The target was a type II toxin-antitoxin system RelE/ParE family toxin from Pasteurellaceae.

Target sequence: MRIFKTKAFNKFAQKNHILDSELLEAVVRAEQGLIDTDLGGAIIKQRIAREGQGRSGGFRSFIFYRINENSYFVAGISKNARNNISAQELAALKKLAKAYAALTPQQIELQIQNRLFIEVLPEGKHE

Starting nanobody (VHH), numbered sequentially along the chain: DVQLVESGGGLVQPGGSLRLSCAASESPFDEFPVAWYRQGPGEQRELVAVIYDLGFLIYADSVKGRFTISRDNAKNMVYLLMSNLRPEDTAVYYCNRLFSDPWGQGTQVTVSS

This is the structural model for those sequences.
Amino acid sequence: MRIFKTKAFNKFAQKNHILDSELLEAVVRAEQGLIDTDLGGAIIKQRIAREGQGRSGGFRSFIFYRINENSYFVAGISKNARNNISAQELAALKKLAKAYAALTPQQIELQIQNRLFIEVLPEGKHE
Amino acid sequence: DVQLVESGGGLVQPGGSLRLSCAASESPFDEFPVAWYRQGPGEQRELVAVIYDLGFLIYADSVKGRFTISRDNAKNMVYLLMSNLRPEDTAVYYCNRLFSDPWGQGTQVTVSS
Repeated sequence: MRIFKTKAFNKFAQKNHILDSELLEAVVRAEQGLIDTDLGGAIIKQRIAREGQGRSGGFRSFIFYRINENSYFVAGISKNARNNISAQELAALKKLAKAYAALTPQQIELQIQNRLFIEVLPEGKHE
Repeated sequence: DVQLVESGGGLVQPGGSLRLSCAASESPFDEFPVAWYRQGPGEQRELVAVIYDLGFLIYADSVKGRFTISRDNAKNMVYLLMSNLRPEDTAVYYCNRLFSDPWGQGTQVTVSS
């Protein structure tokens, strides 16, 4: 399975000093069946564990989980953001997830080349 | 800590058009999804349109075909072009980063004869 950040999520992660290793850990928990919130439509919400802050002091992310064997971090949520997603906002995310499912492998590679998808690396070389 | 400022509201007749503007003071809009919301009198705030960083556009069913969200990265602006306006479109309109809680003051749109 390949794991990506969207450009928007990558900027959120950089601004908040969130490491690729912390993102990988969130996906590893999901692969073990430890999903914090399953929103349906291939959308999960996972806490991102931070060194020195634990789960309660960290961030959350919406993840498009296992869409055509890919997973995408699409939006970050800080503790200063509202905790509840509205029904309309969830419906918008579900429409977006369907659009992601329609991307061909060639379209995905184009987004990587254009830096609209940034691959999450297993070795944490971005620390 | 990013402040978004709405403008372009006003009084318009049914069937008219209006373009709302959303300006960011400090962050380029191409770094995060931007949404327009609206809140009518005594109503809950509802999502109207979203523009995502891949250029995907999502609209509420109530405005689909009448409203257009767009982005001008050179001007660091997001717009909501509203056409064929109806009295039920009367609301305070807000732009915000998707899922963000600091709200601006909004811009009033009133559709009335």

All structures and outcomes described here were computed from models of the binding interface, not measured.

The first variant combined Y52G in the binder's CDR2 with L98K in CDR3, and the modelled interface deteriorated sharply relative to the starting design. Y52 had rested against target L96, while L98 had no lasting contact. The variant could not be placed reliably on the target. Glycine removes a whole aromatic side chain and lysine adds a charge, so either could have been responsible, and the starting design remained the baseline.

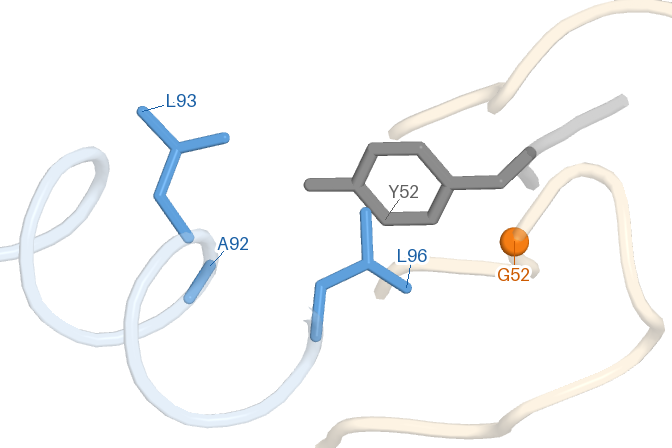
Y52G is shown near target A92, L93 and L96, with the old side chain gray, the new one orange and target residues blue, as in all close-ups. The close-ups each come from a single predicted structure, whose polar contacts are dashed; some don't hold up in repeat predictions, and the text doesn't count them.

With Y52F alone, the modelled interface improved. Phenylalanine kept the contact with target L96 and lacked only tyrosine's hydroxyl group. A purely nonpolar ring probably suited this greasy stretch of helix better, since burying a hydroxyl without a partner is costly. Y52F was carried into the baseline.

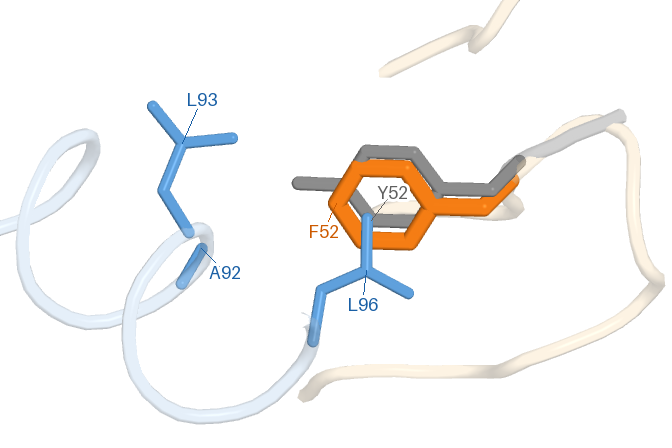
Y52F is shown with target A92, L93 and L96.

Pairing E31W in CDR1 with F56E in CDR2 made the modelled interface deteriorate. Binder E31 had touched target K7 and formed a salt bridge with K11, whereas tryptophan only leaned against K11. Binder F56 had covered target L96, A99 and Y100, and glutamate reached just L96 and A99. The pair thus removed an acid from a basic patch and put one on a hydrophobic patch, both plausible costs. Neither substitution was kept.

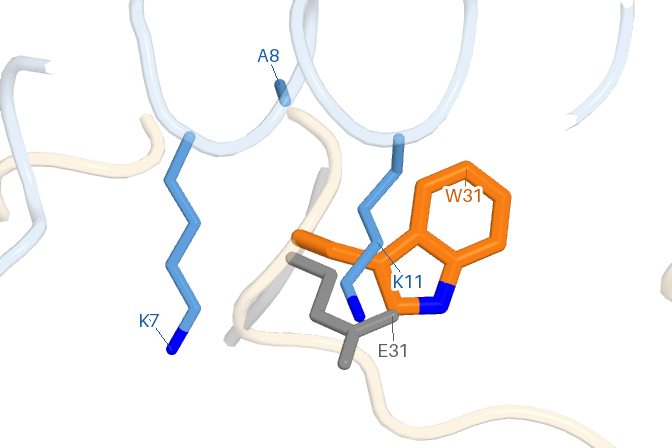
E31W is shown with target K7, A8 and K11.

The CDR2 substitution D53R brought a large deterioration of the modelled interface. Binder D53 had formed a hydrogen bond with the backbone of target A8, and with arginine no dependable binding pose emerged. A long, positive side chain was probably a poor replacement for a short hydrogen-bond acceptor so near the target's lysines. Aspartate stayed.

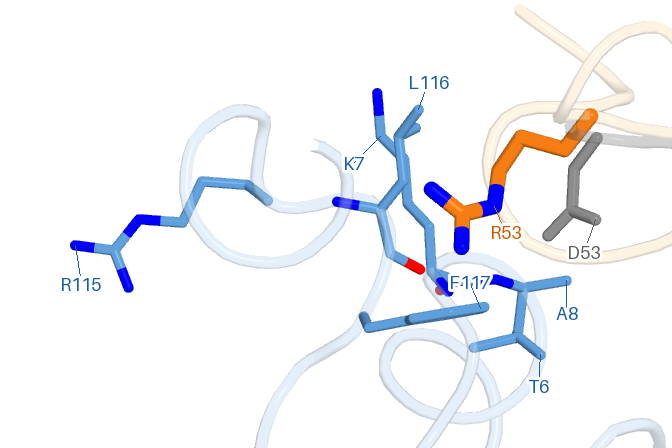
D53R, laid onto the earlier design's pose, is shown with target T6, K7, A8, R115, L116 and F117.

S100G, in CDR3, left the modelled interface essentially unchanged. Neither serine nor glycine made a persistent contact with the target, so the substitution had little to gain or lose. The baseline kept serine.

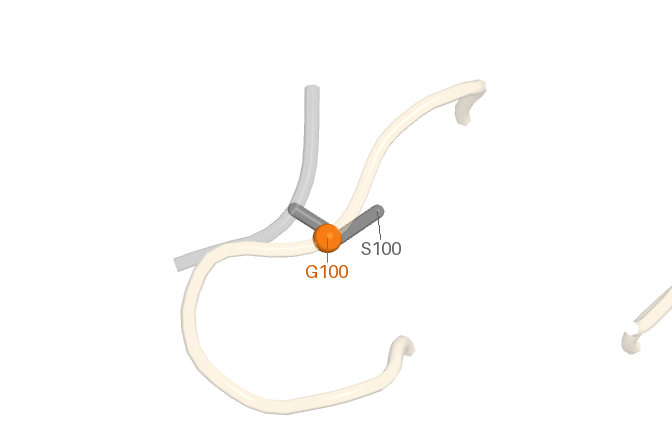
S100G is shown with no target residue close enough to be drawn.

When D53L and Y59I were made together in CDR2, the modelled interface deteriorated greatly. Leucine lay against target K7 and A8, but its side chain could not reproduce the aspartate's hydrogen bond to the A8 backbone. Binder position 59 only grazed target K95, before and after. The lost hydrogen bond was the likelier cause, although the pair did not isolate it. Both were discarded.

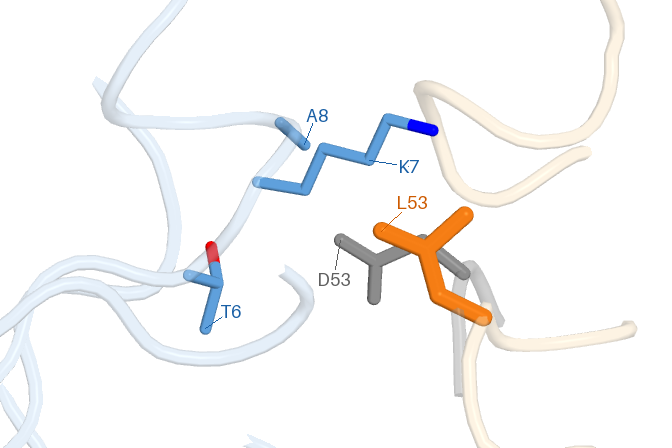
D53L is shown with target T6, K7 and A8.

F32D, in CDR1, improved the modelled interface. The phenylalanine had only brushed target A8, while aspartate formed a salt bridge with target K11. Trading an underused ring for a complementary charge probably explained the gain. Other contacts shifted as well: binder E31 reached target L116, and F52 spread onto A92 and L93. Binder L54 left target Y100, and D53 gave up its bond to the A8 backbone, bonding to Y100 in the new baseline. F32D was carried forward alongside Y52F.

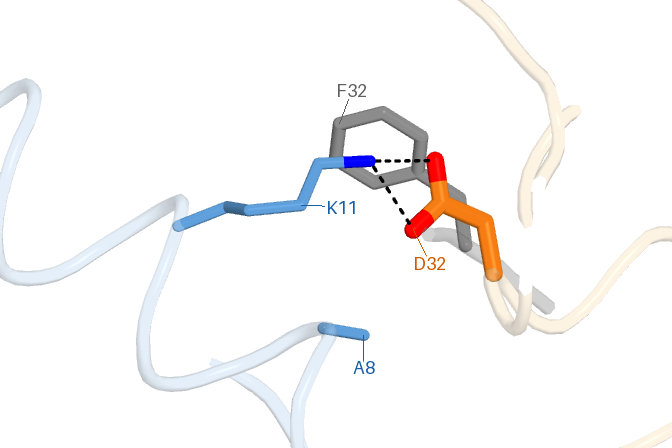
F32D is shown with target A8 and K11.

The next variant carried P28D in CDR1 and F56H in CDR2, and its modelled interface deteriorated. Binder P28 had only skimmed target K11, whereas D28 made a backbone hydrogen bond to it, as did D30. Histidine at 56 retained target L96 and A99 but not Y100. Binder E31 gained target K7 and L54 regained Y100, but F52 lost L93 and D53 lost its bond to Y100. A more polar ring at 56 or a looser loop without proline may have outweighed the additions. The baseline stood.

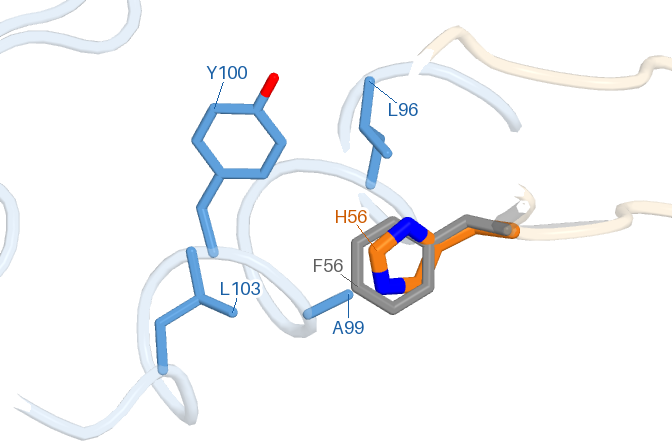
F56H is shown with target L96, A99, Y100 and L103.

The modelled interface also deteriorated with F99I in CDR3. Binder F99 had occupied a largely hydrophobic site formed by target F62 and A75 on the strands, I85 in a loop, and E89 and L93 on a helix. Isoleucine reached only I85 and L93. Binder F52, L54 and F56 also lost target L93, F117 and Y100, respectively. A side chain that branches close to the backbone may have been unable to reach the strands, and the substitution was dropped.

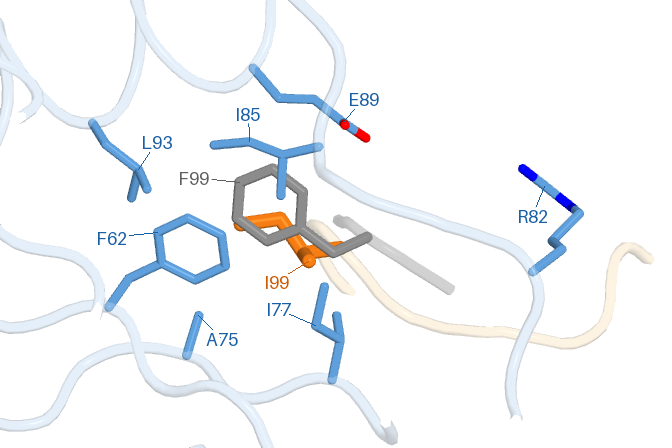
F99I is shown with target F62, A75, I77, R82, I85, E89 and L93.

P28M, in CDR1, caused the modelled interface to deteriorate. Proline's light touch on target K11 disappeared, and methionine found no stable partner. Binder D30 gained a contact with K11 and D101 a salt bridge with target R82, so the contacts did not readily explain the result. Proline may have helped hold CDR1 in shape, and it was retained.

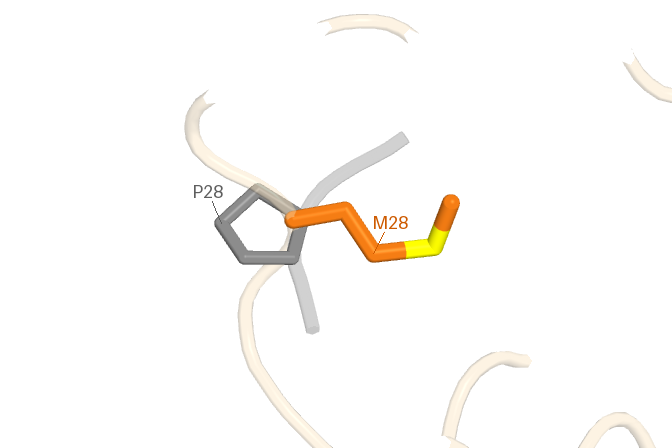
P28M is shown with no target residue close enough to be drawn.

Combining I58V in CDR2 with F99L in CDR3 improved the modelled interface. Valine preserved the contacts of binder I58 with target A92 and K95. Leucine kept target F62 and I85, gave up A75, E89 and L93, and added I77. Unlike isoleucine, it still reached the strands, perhaps because it branches farther from the backbone. Elsewhere, binder Y37 settled against target E89, L54 exchanged L116 and F117 for L103, and F56 exchanged Y100 for K95. Neither substitution was tested alone, so the credit belonged to the pair, and both entered the baseline.

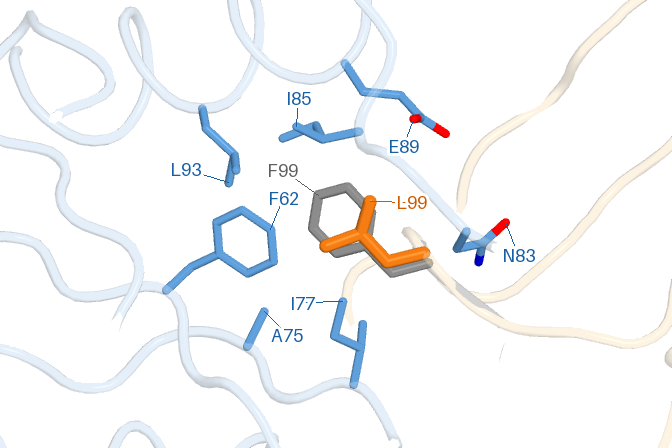
F99L is shown with target F62, A75, I77, N83, I85, E89 and L93.

D101E, in CDR3, made no appreciable difference to the modelled interface. Binder D101 had been at the fringe of the target loop containing A81, R82 and N83. The longer glutamate lay against A81 and N83 and formed a hydrogen bond with the R82 backbone. These additions brought no net benefit, and the baseline was unchanged.

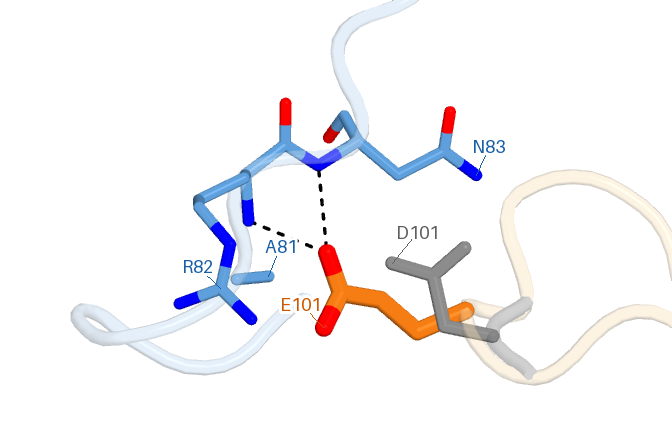
D101E is shown with target A81, R82 and N83.

With D101L at the same position, the modelled interface again held level. Leucine rested on target A81 and R82, replacing the aspartate's marginal contacts. Since both a longer acid and a hydrophobic residue were tolerated, this position seemed to contribute little. Aspartate was kept.

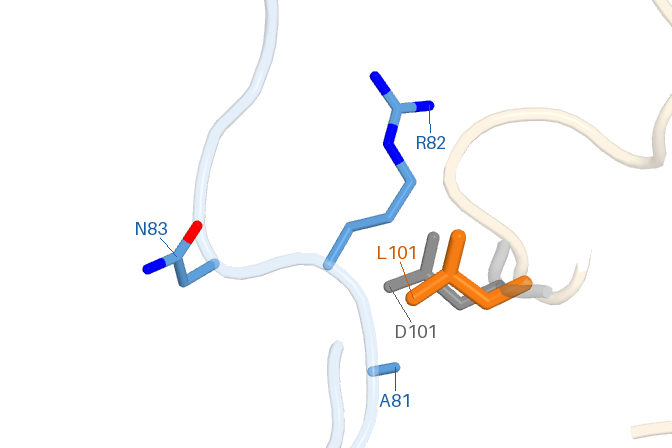
D101L is shown with target A81, R82 and N83.

The CDR2 substitution Y59E neither improved the modelled interface nor made it deteriorate. Tyrosine had made only glancing contact with target K95, and glutamate had no consistent partner. An opposite charge nearby was evidently not enough to produce a salt bridge. The substitution was not adopted.

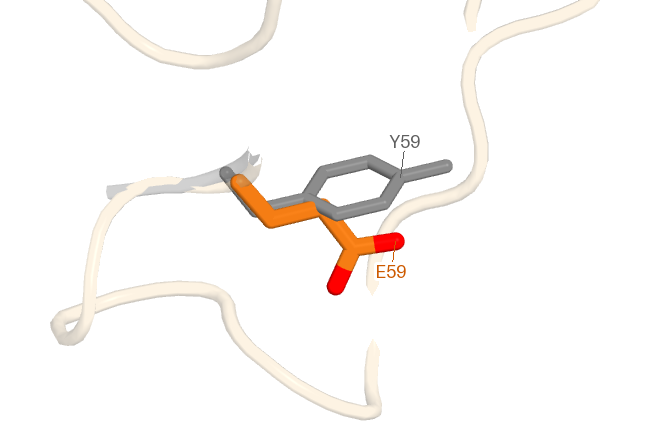
Y59E is shown with no target residue close enough to be drawn.

Under D53F, the modelled interface deteriorated steeply. The binder's hydrogen bond to target Y100 gave way to nonpolar contacts with Y100 and F117. Binder D30 gained target K7, but in CDR3, L98 lost E89 and L99 lost I77. The bulky ring may have displaced the binder while also removing a polar anchor. As with arginine and leucine, the result suggested that this site needed a small hydrogen-bond acceptor, and D53 remained.

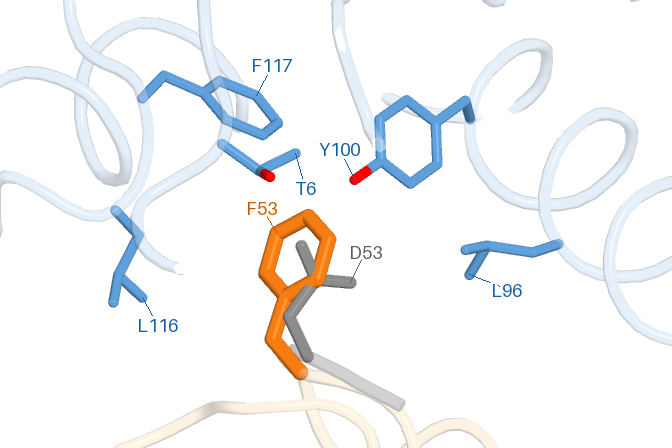
D53F is shown with target T6, L96, Y100, L116 and F117.

L98Y, in CDR3, left the modelled interface about where it was. Tyrosine maintained leucine's contact with target E89 and added a hydrogen bond to its backbone. Binder L99 gained E89 but lost target I77, and binder R97 came near the like-charged target K11. These gains and losses may have cancelled, and leucine stayed in the baseline.

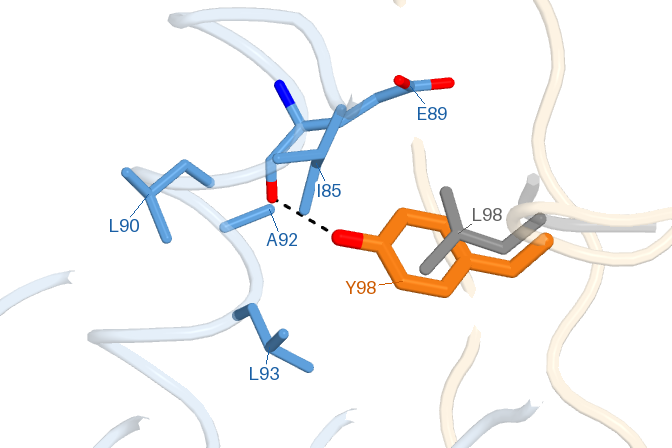
L98Y is shown with target I85, E89, L90, A92 and L93.

Together, P28D in CDR1 and D53P in CDR2 made the modelled interface deteriorate. Binder D28 kept the backbone hydrogen bond to target K11 that P28 made in this baseline, and both D28 and D30 gained salt bridges with target K7. Proline at 53, however, lost the bond to Y100 and made no regular contact. Binder L54 lost target L103, L98 lost E89, and L99 traded I77 for E89. The added charge pairs apparently could not make up for these losses. The blame could not be divided between the substitutions, and neither was kept.

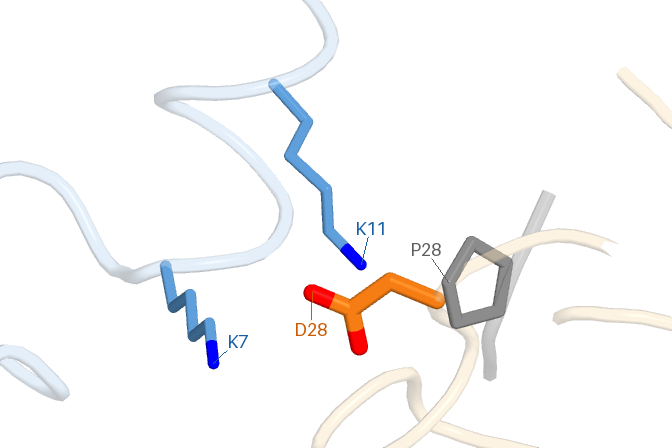
P28D is shown with target K7 and K11.

P33F, in CDR1, produced no clear change in the modelled interface. Proline had scarcely reached target A8, whereas phenylalanine extended to V74 and L96. Binder D30 gained a salt bridge with target K7, E31 touched K7, and L54 touched Y100. The contacts did not explain why these additions brought no improvement, and the substitution was left out.

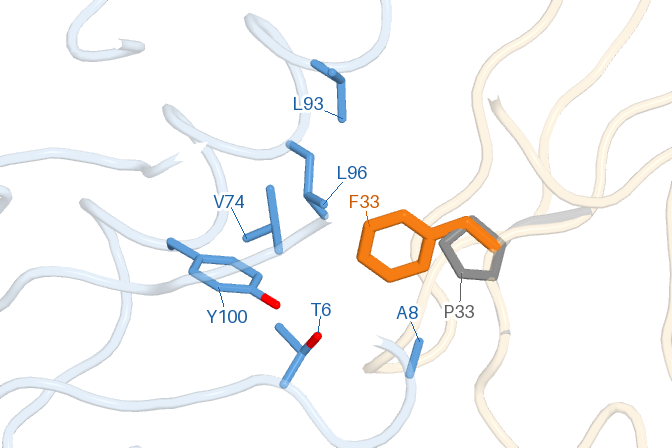
P33F is shown with target T6, A8, V74, L93, L96 and Y100.

The best design overall carried F32D, Y52F, I58V and F99L. Its modelled interface was predicted with confidence and was greatly improved over that of the starting nanobody.

Final sequence: DVQLVESGGGLVQPGGSLRLSCAASESPFDEDPVAWYRQGPGEQRELVAVIFDLGFLVYADSVKGRFTISRDNAKNMVYLLMSNLRPEDTAVYYCNRLLSDPWGQGTQVTVSS

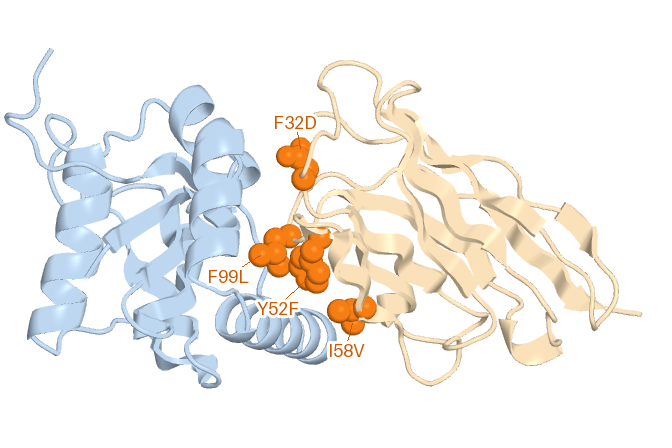
The whole final complex is shown with the target pale blue, the binder pale orange and the side chains that differ from the start as orange spheres.

Against this target, the predictions favored acidic residues facing the lysine-rich helix and nonpolar residues over the hydrophobic surfaces. Binder D30 and D32 paired with target K11, and framework D1 with K15. On the helix bearing target A92, L93, K95, L96 and A99, the preferred arrangement was phenylalanine at binder positions 52 and 56 with a small aliphatic residue at 58. Binder L54 covered target L103 and Q111, while Y37, L47 and L98 met Q88 and E89.

Binder position 99 appeared to need a hydrophobic side chain able to reach target F62 as well as I85, with leucine favored in combination with V58. Position 53 was best left as aspartate, hydrogen-bonded to target Y100, since every variant that replaced it deteriorated. The same held for replacing proline at 28.

The predictions also argued against isoleucine at binder position 99 and, less directly because they were tested only in pairs, against glycine at 52, lysine at 98, tryptophan at 31 and polar residues at 56. Positions 33, 59, 100 and 101 tolerated the single substitutions tried but offered no gain. Extra contacts alone did not reliably help, and the models favored designs that kept the polar anchor at 53 while matching charge and hydrophobic shape around it.